Biochemist: A phenylalanine in a loop stands out at this site on the YecA family protein from Croceibacterium xixiisoli. Our candidate partner is a 90-residue minibinder.

The target sequence: MRIESDDSADLDFVLSALMTGAISLGEMRLWCDHAIAVLDDPPEWLLELADFDGPAAEAYTVVGFAPHGYNGSKAALAGIAVERGRVIDETFQSREAALEALRRHPDVAARFWTAFPFA

The starting binder: GKTIAEKLIEILDEIIEELEKEEKEEDNEIYLKEYKKNKKEAEKLKKELEKEKDEEEKEKARKIIHKIAIIAFWIGGKNLDELFRLLKLL

Backbone model:
Amino acid sequence: MRIESDDSADLDFVLSALMTGAISLGEMRLWCDHAIAVLDDPPEWLLELADFDGPAAEAYTVVGFAPHGYNGSKAALAGIAVERGRVIDETFQSREAALEALRRHPDVAARFWTAFPFA
Amino acid sequence: GKTIAEKLIEILDEIIEELEKEEKEEDNEIYLKEYKKNKKEAEKLKKELEKEKDEEEKEKARKIIHKIAIIAFWIGGKNLDELFRLLKLL
């Protein structure tokens, strides 16, 4: 599982999914619970993230660093949010652009359901 | 040193420059609309910060940082570390 400051692609994907609206806070917490159960020495920020209750952008302050390594389409994650019937923040990402991005990047959907099978 | 507002204005200048670069390189009309919309929002936030250089209300500053962070997230995330560092100061 890639969640460390110098190798954080899995965390980057999870927080990107939260920021885009593709997952809820509850779904992020379930991901955290699974990570805590499979890691030998889960970092303290992961324990705090498992109880996080605030705006998505503030989750980064709990983690304490900006994750890197997810280079896929963030707009496609917003498209997943739309297809899941979730509300997205259209101030910065329109429904139309999100759905177009998802059609262009089906690999993001595959990764999403691998990371969040319980969603 | 620089105030939080001055640091945020510098970050917004970098974001606007990147959005202008992406706008020039983009052929897809849907993505072009998104880049222009995000640039307008970044310019709006910059004007708000220029009017209120002496940020006495922490909640207003937190809301502006959140909005900048969302834009930064969409354009690749390179400014996110500094934005969250500034957020912790509030």

Structural biologist: That is the target's Phe92, which meets the binder's second and third helices. The fourth lies against the target's Tyr60 and Thr61. Every structure and binding effect we discuss is inferred by computation, not observed. Each trial is compared with the parent, the best design so far.

Biochemist: Take the binder's lysine 67 to tyrosine with phenylalanine 84 to leucine.

Structural biologist: The pair is predicted to be neutral, so the parent stays. Tyr67 packs against the target's Phe92, which lysine only grazed, and Leu84 trades target Ala57 and Thr61 for Phe65 and Ala66. A hydrogen bond to target Glu58 disappears, so gains and losses may cancel.

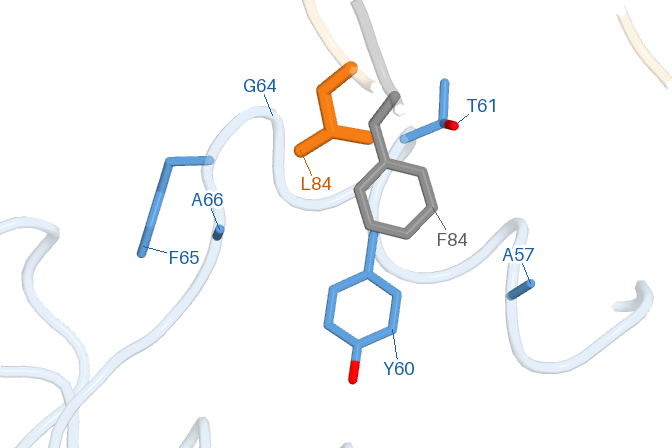
Phenylalanine 84 to leucine near target Tyr60, Thr61 and Phe65, with the old side chain gray, the new orange and target residues blue. Here and below, any dashes link polar atoms that lie close in one sampled model; the discussion ignores those that don't recur across predictions.

Biochemist: And glycine 76 to tyrosine with aspartate 81 to tyrosine?

Structural biologist: That is predicted to be deleterious. The binder's Asp81 hydrogen-bonded to the backbone of target Ala66, and Gly76 sat in a loop. Added bulk may not fit, but no reliable binding mode emerges to check.

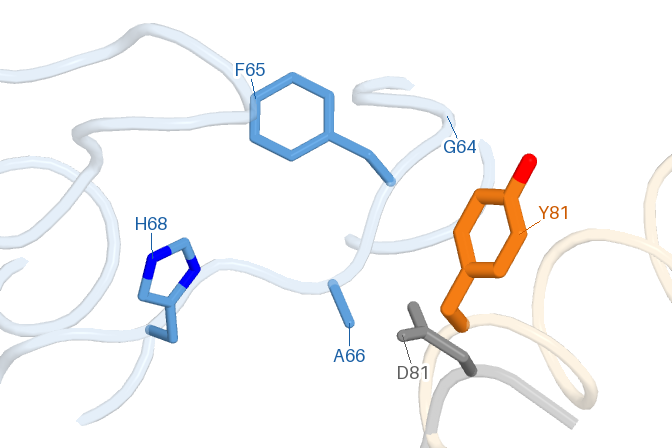
Aspartate 81 to tyrosine beside target Phe65 and Ala66.

Biochemist: What about leucine 80 to tyrosine with phenylalanine 84 to threonine?

Structural biologist: Those are predicted to be strongly deleterious. The binder's Phe84 covered target Ala57, Tyr60 and Thr61, and small, polar threonine may cover them poorly. The placement is again too uncertain to explain the result.

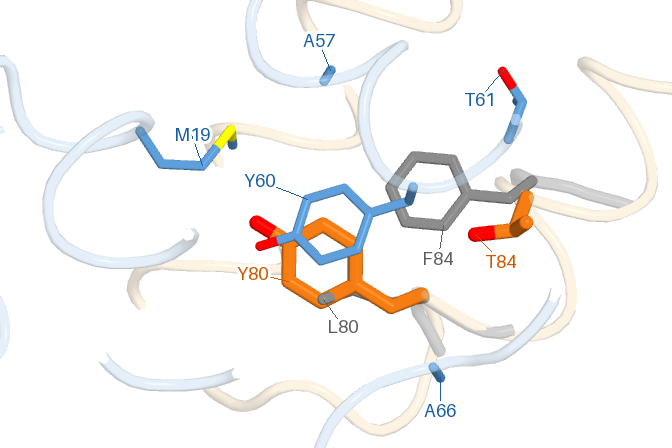
Leucine 80 to tyrosine and phenylalanine 84 to threonine near target Tyr60 and Thr61.

Biochemist: How about histidine 66 to leucine with leucine 87 to tryptophan?

Structural biologist: This combination is predicted to be beneficial and becomes the parent. Leu66 loses histidine's hydrogen bond to target Glu58 but still packs there and on Ala57. Trp87 keeps target Thr61 and also reaches Glu58. Broader nonpolar coverage may outweigh the lost bond.

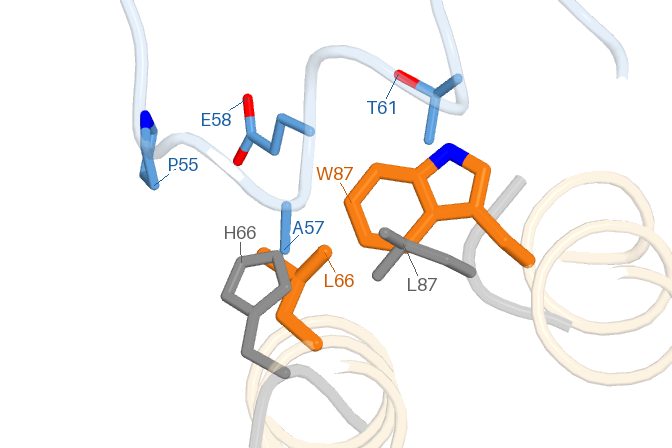
Histidine 66 to leucine and leucine 87 to tryptophan near target Ala57, Glu58 and Thr61.

Biochemist: Isoleucine 71 to glycine with leucine 90 to glutamine?

Structural biologist: The predicted effect is strongly deleterious. Binder position 90 has no lasting target contact either way, while Gly71 gives up most of isoleucine's packing on target Phe92. Glycine also tends to weaken helices, making it the likelier cause.

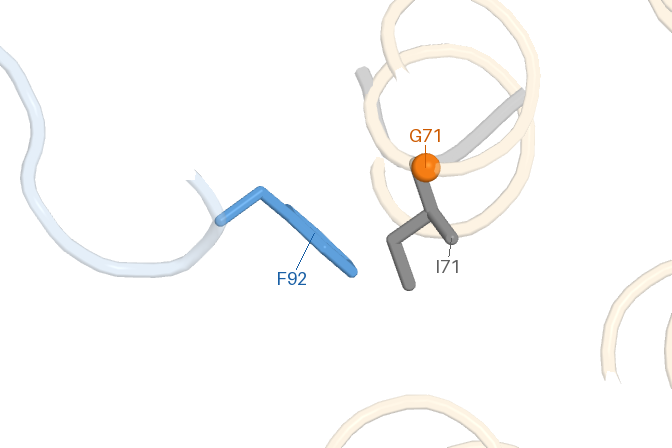
Isoleucine 71 to glycine beside target Phe92.

Biochemist: Suppose we combine glutamate 34 to phenylalanine, isoleucine 71 to alanine and tryptophan 74 to phenylalanine.

Structural biologist: The set is predicted to be deleterious. Phe34 packs on target Thr91 and Phe92 but forfeits glutamate's hydrogen bonds to Ser94. Ala71 still touches target Phe92, while the binder's smaller Phe74 loses target Lys74 and Gln93. Several losses could contribute.

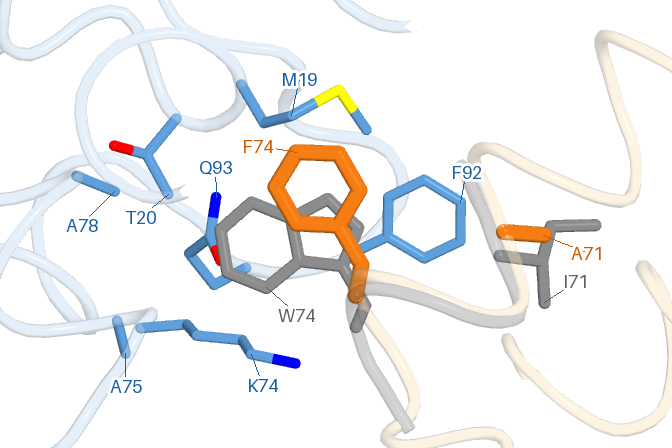
Tryptophan 74 to phenylalanine and isoleucine 71 to alanine near target Thr20, Lys74 and Phe92.

Biochemist: What does phenylalanine 84 to leucine do alone?

Structural biologist: On this parent it is predicted to be beneficial, and it carries forward. Leu84 retains target Tyr60 and Thr61 and adds Phe65 and Ala66, while the binder's Ile70 gains target Met19 and Ala57. A branched side chain may settle here better than a flat ring. Earlier, Tyr67 or the different parent may have masked that.

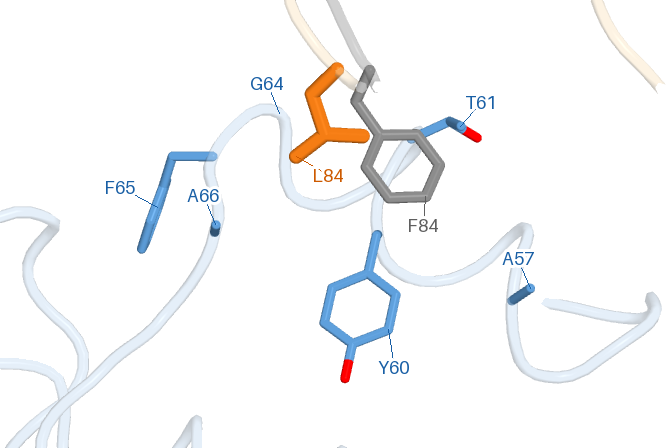
Phenylalanine 84 to leucine among target Tyr60, Thr61, Phe65 and Ala66.

Biochemist: Consider glutamate 34 to alanine, leucine 66 to phenylalanine and phenylalanine 73 to isoleucine.

Structural biologist: Together they are predicted to be strongly deleterious, with no trustworthy binding mode. The binder's Phe73 spanned target Ser16, Met19, Thr20 and Lys74, which isoleucine may be too short to do. The other mutations remove hydrogen bonds and add bulk, so the cause stays open.

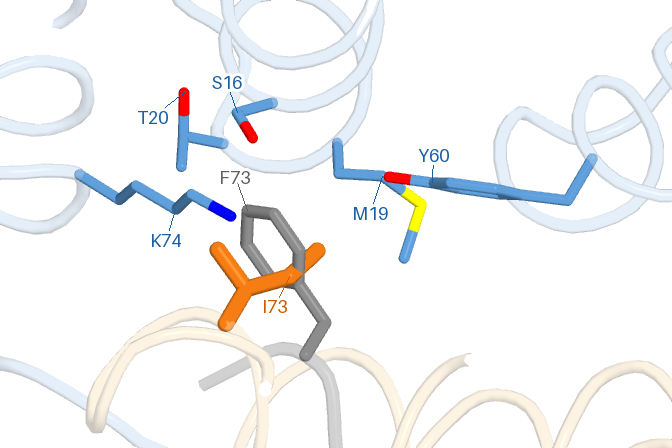
Phenylalanine 73 to isoleucine near target Ser16, Met19, Thr20 and Lys74.

Biochemist: And leucine 66 to methionine, isoleucine 71 to methionine and glycine 76 to leucine?

Structural biologist: These are predicted to be deleterious. Both methionines keep their predecessors' partners, but the binder's Ile70 loses target Met19, and Leu76 finds no stable contact. Flexible methionines or a strained loop might be responsible.

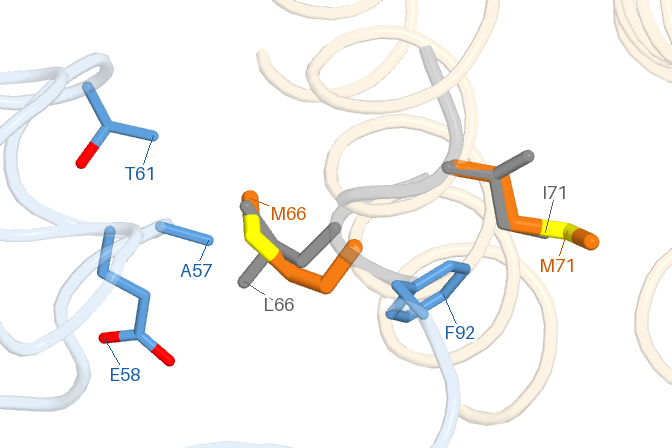
Leucine 66 to methionine and isoleucine 71 to methionine near target Ala57, Glu58 and Phe92.

Biochemist: What of isoleucine 30 to asparagine with leucine 80 to proline?

Structural biologist: The prediction is deleterious. Asn30 gives up isoleucine's packing on target Glu96 and Ala97, and Pro80 exchanges target Tyr60 for Ala66. Either could matter.

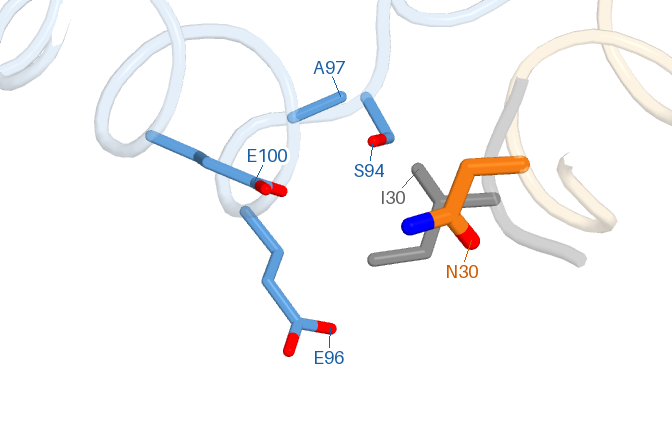
Isoleucine 30 to asparagine near target Glu96, Ala97 and Glu100.

Biochemist: Aspartate 81 to valine with tryptophan 87 to phenylalanine?

Structural biologist: This trial is predicted to be deleterious. Phe87 still packs on target Thr61, but valine cannot make aspartate's hydrogen bond to the target's Ala66 backbone. The binder's Lys88 also loses target Gly64, suggesting a looser hold on that loop.

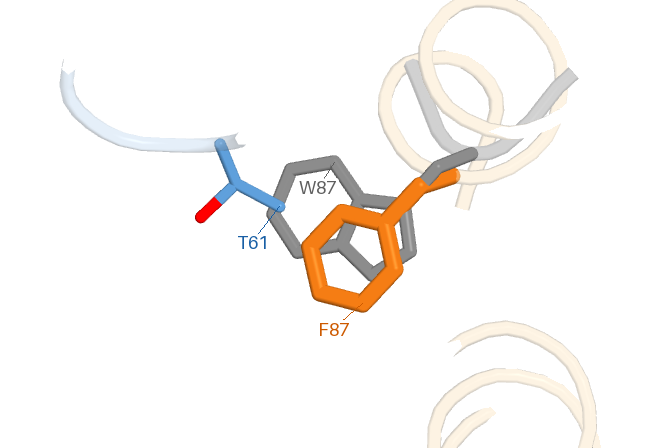
Tryptophan 87 to phenylalanine beside target Thr61.

Biochemist: What about leucine 80 to proline by itself?

Structural biologist: Even alone, it is predicted to be deleterious. It again swaps target Tyr60 for Ala66, and proline, lacking a backbone amide hydrogen, may distort the helix. So the earlier pairing says little about Asn30.

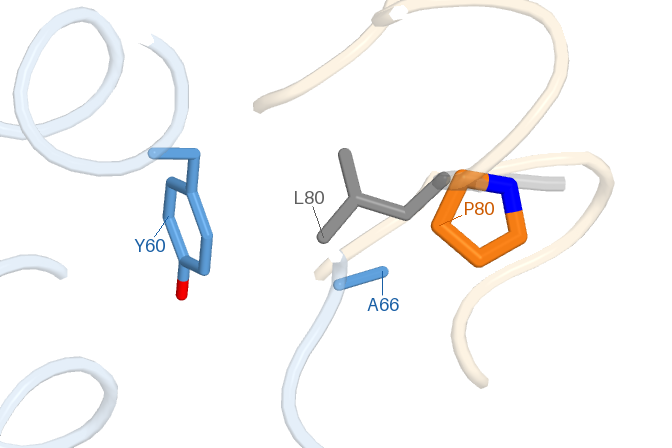
Leucine 80 to proline near target Tyr60 and Ala66.

Biochemist: And leucine 80 to phenylalanine with tryptophan 87 to asparagine?

Structural biologist: A deleterious effect is predicted. Phe80 keeps target Tyr60, but Asn87 lets go of Thr61, and the binder's Leu66 loses target Ala57 and Glu58. Asparagine may be too small and polar to cover this surface.

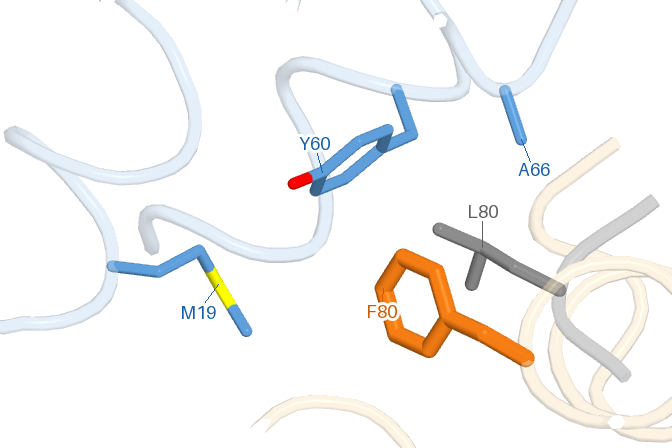
Leucine 80 to phenylalanine near target Met19, Tyr60 and Ala66.

Biochemist: Take glutamate 22 to lysine, glutamate 34 to isoleucine and isoleucine 71 to phenylalanine.

Structural biologist: The trio is predicted to be beneficial and gives a new parent. Lys22 makes no regular target contact. Ile34 trades hydrogen bonds to target Gln93 and Ser94 for packing on Phe92 and Gln93, while Phe71 sets a ring against Phe92. Enclosing that aromatic side chain plausibly helps, though no mutation is isolated.

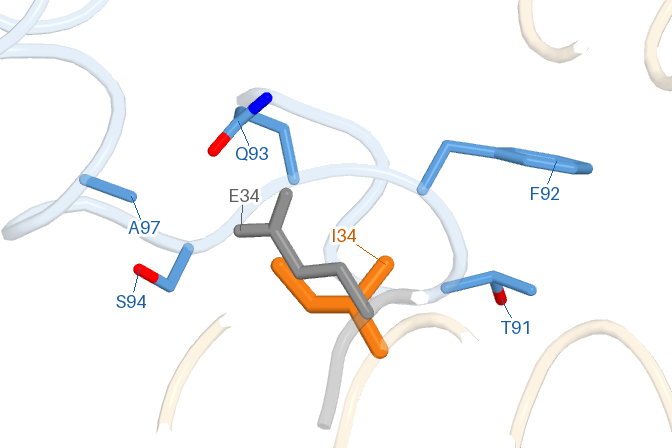
Glutamate 34 to isoleucine near target Phe92, Gln93 and Ser94.

Biochemist: How do leucine 66 to isoleucine, isoleucine 70 to lysine and leucine 84 to arginine fare?

Structural biologist: They are predicted to be strongly deleterious, and the binder shifts position. Ile66 loses target Ala57, Lys70 loses Met19, and Arg84 leaves Tyr60, Thr61 and Phe65. Charges are probably costly on these largely nonpolar surfaces.

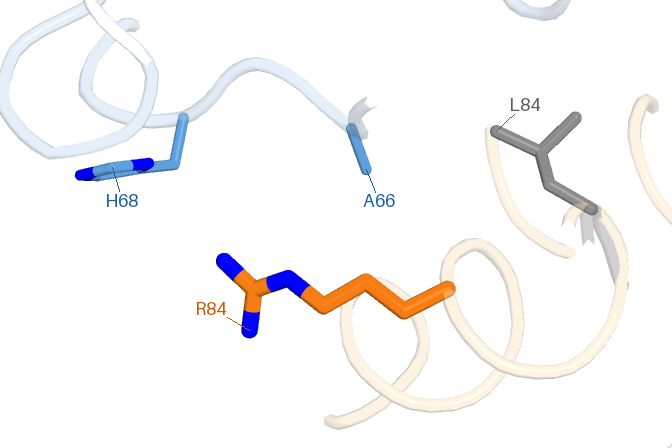
Leucine 84 to arginine near target Ala66 and His68, with the old binder overlaid on the new pose.

Biochemist: And lysine 37 to asparagine with asparagine 38 to arginine?

Structural biologist: That pair is predicted to be beneficial, and becomes the parent. Where lysine only packed on target Thr91, Asn37 hydrogen-bonds to its backbone, as Asn38 used to. Arg38 bonds to the target's Phe92 backbone and packs on that residue. This polar grip may more than offset the binder's Ile34 drawing away.

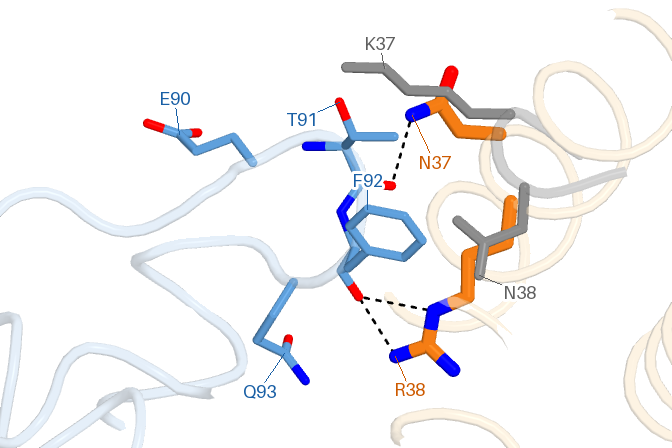
Lysine 37 to asparagine and asparagine 38 to arginine beside target Thr91 and Phe92.

Biochemist: What does tyrosine 35 to leucine do?

Structural biologist: It is predicted to be deleterious. Neither residue holds a target contact, so the interface offers no explanation. The tyrosine may support the binder's own fold.

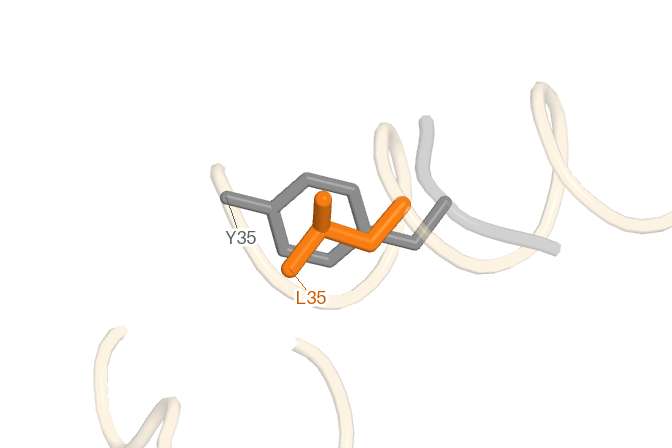
Tyrosine 35 to leucine, with no target residue close enough to draw.

Biochemist: Asparagine 37 to histidine with isoleucine 70 to tryptophan?

Structural biologist: Those mutations are predicted to be deleterious. Trp70 keeps target Met19 and Phe92 and adds Ala56 and Ala57, but His37 merely packs on target Thr91, without asparagine's backbone bond. Wider contact evidently need not improve the prediction.

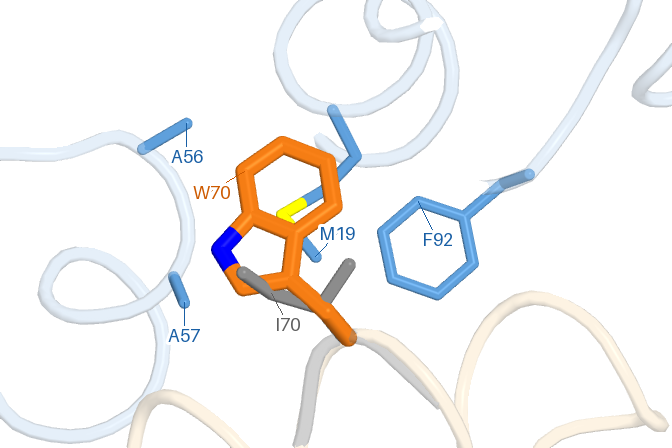
Isoleucine 70 to tryptophan among target Met19, Ala56, Ala57 and Phe92.

Biochemist: And isoleucine 34 to threonine, arginine 38 to asparagine and leucine 80 to phenylalanine?

Structural biologist: The combination is predicted to be strongly deleterious. Thr34 only brushes the target, as isoleucine did, and Phe80 keeps the same partners. Asn38 bonds to the backbone of target Thr91 instead of Phe92, and the binder's Leu66 and Lys88 lose contacts. These modest changes don't fully explain so large a drop.

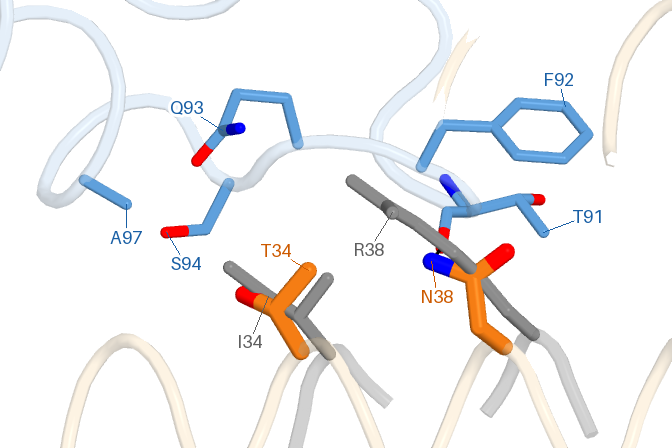
Isoleucine 34 to threonine and arginine 38 to asparagine near target Thr91, Phe92 and Gln93.

Biochemist: Which design comes out best overall?

Structural biologist: The one carrying Lys22, Ile34, Asn37, Arg38, Leu66, Phe71, Leu84 and Trp87. It is predicted to be far better than the start, with a confidently modelled interface.

Its sequence: GKTIAEKLIEILDEIIEELEKKEKEEDNEIYLKIYKNRKKEAEKLKKELEKEKDEEEKEKARKIILKIAIFAFWIGGKNLDELLRLWKLL

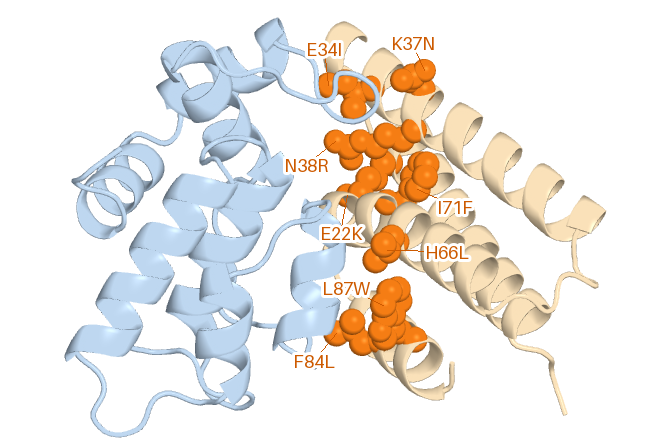
The final complex, with the target pale blue, the binder pale orange and side chains that differ from the start as orange spheres.

Biochemist: So what does this target want from a binder?

Structural biologist: The predictions favor surrounding the target's Phe92 with the binder's hydrophobic Ile70, Phe71 and Trp74, while polar Asn37 and Arg38 bond to that loop's backbone. They keep the binder's aromatic Phe73 over target Met19 and Thr20. Along the target's stretch from Ala57 to Ala66, they favor leucines at binder positions 66, 80 and 84, with tryptophan at 87 and aspartate at 81.

They disfavor proline at binder position 80 and leucine replacing Tyr35. Less certainly, because those mutations come in groups, they argue against charges at 70 and 84, bulk at 76, and smaller side chains at 71, 73, 74 and 87.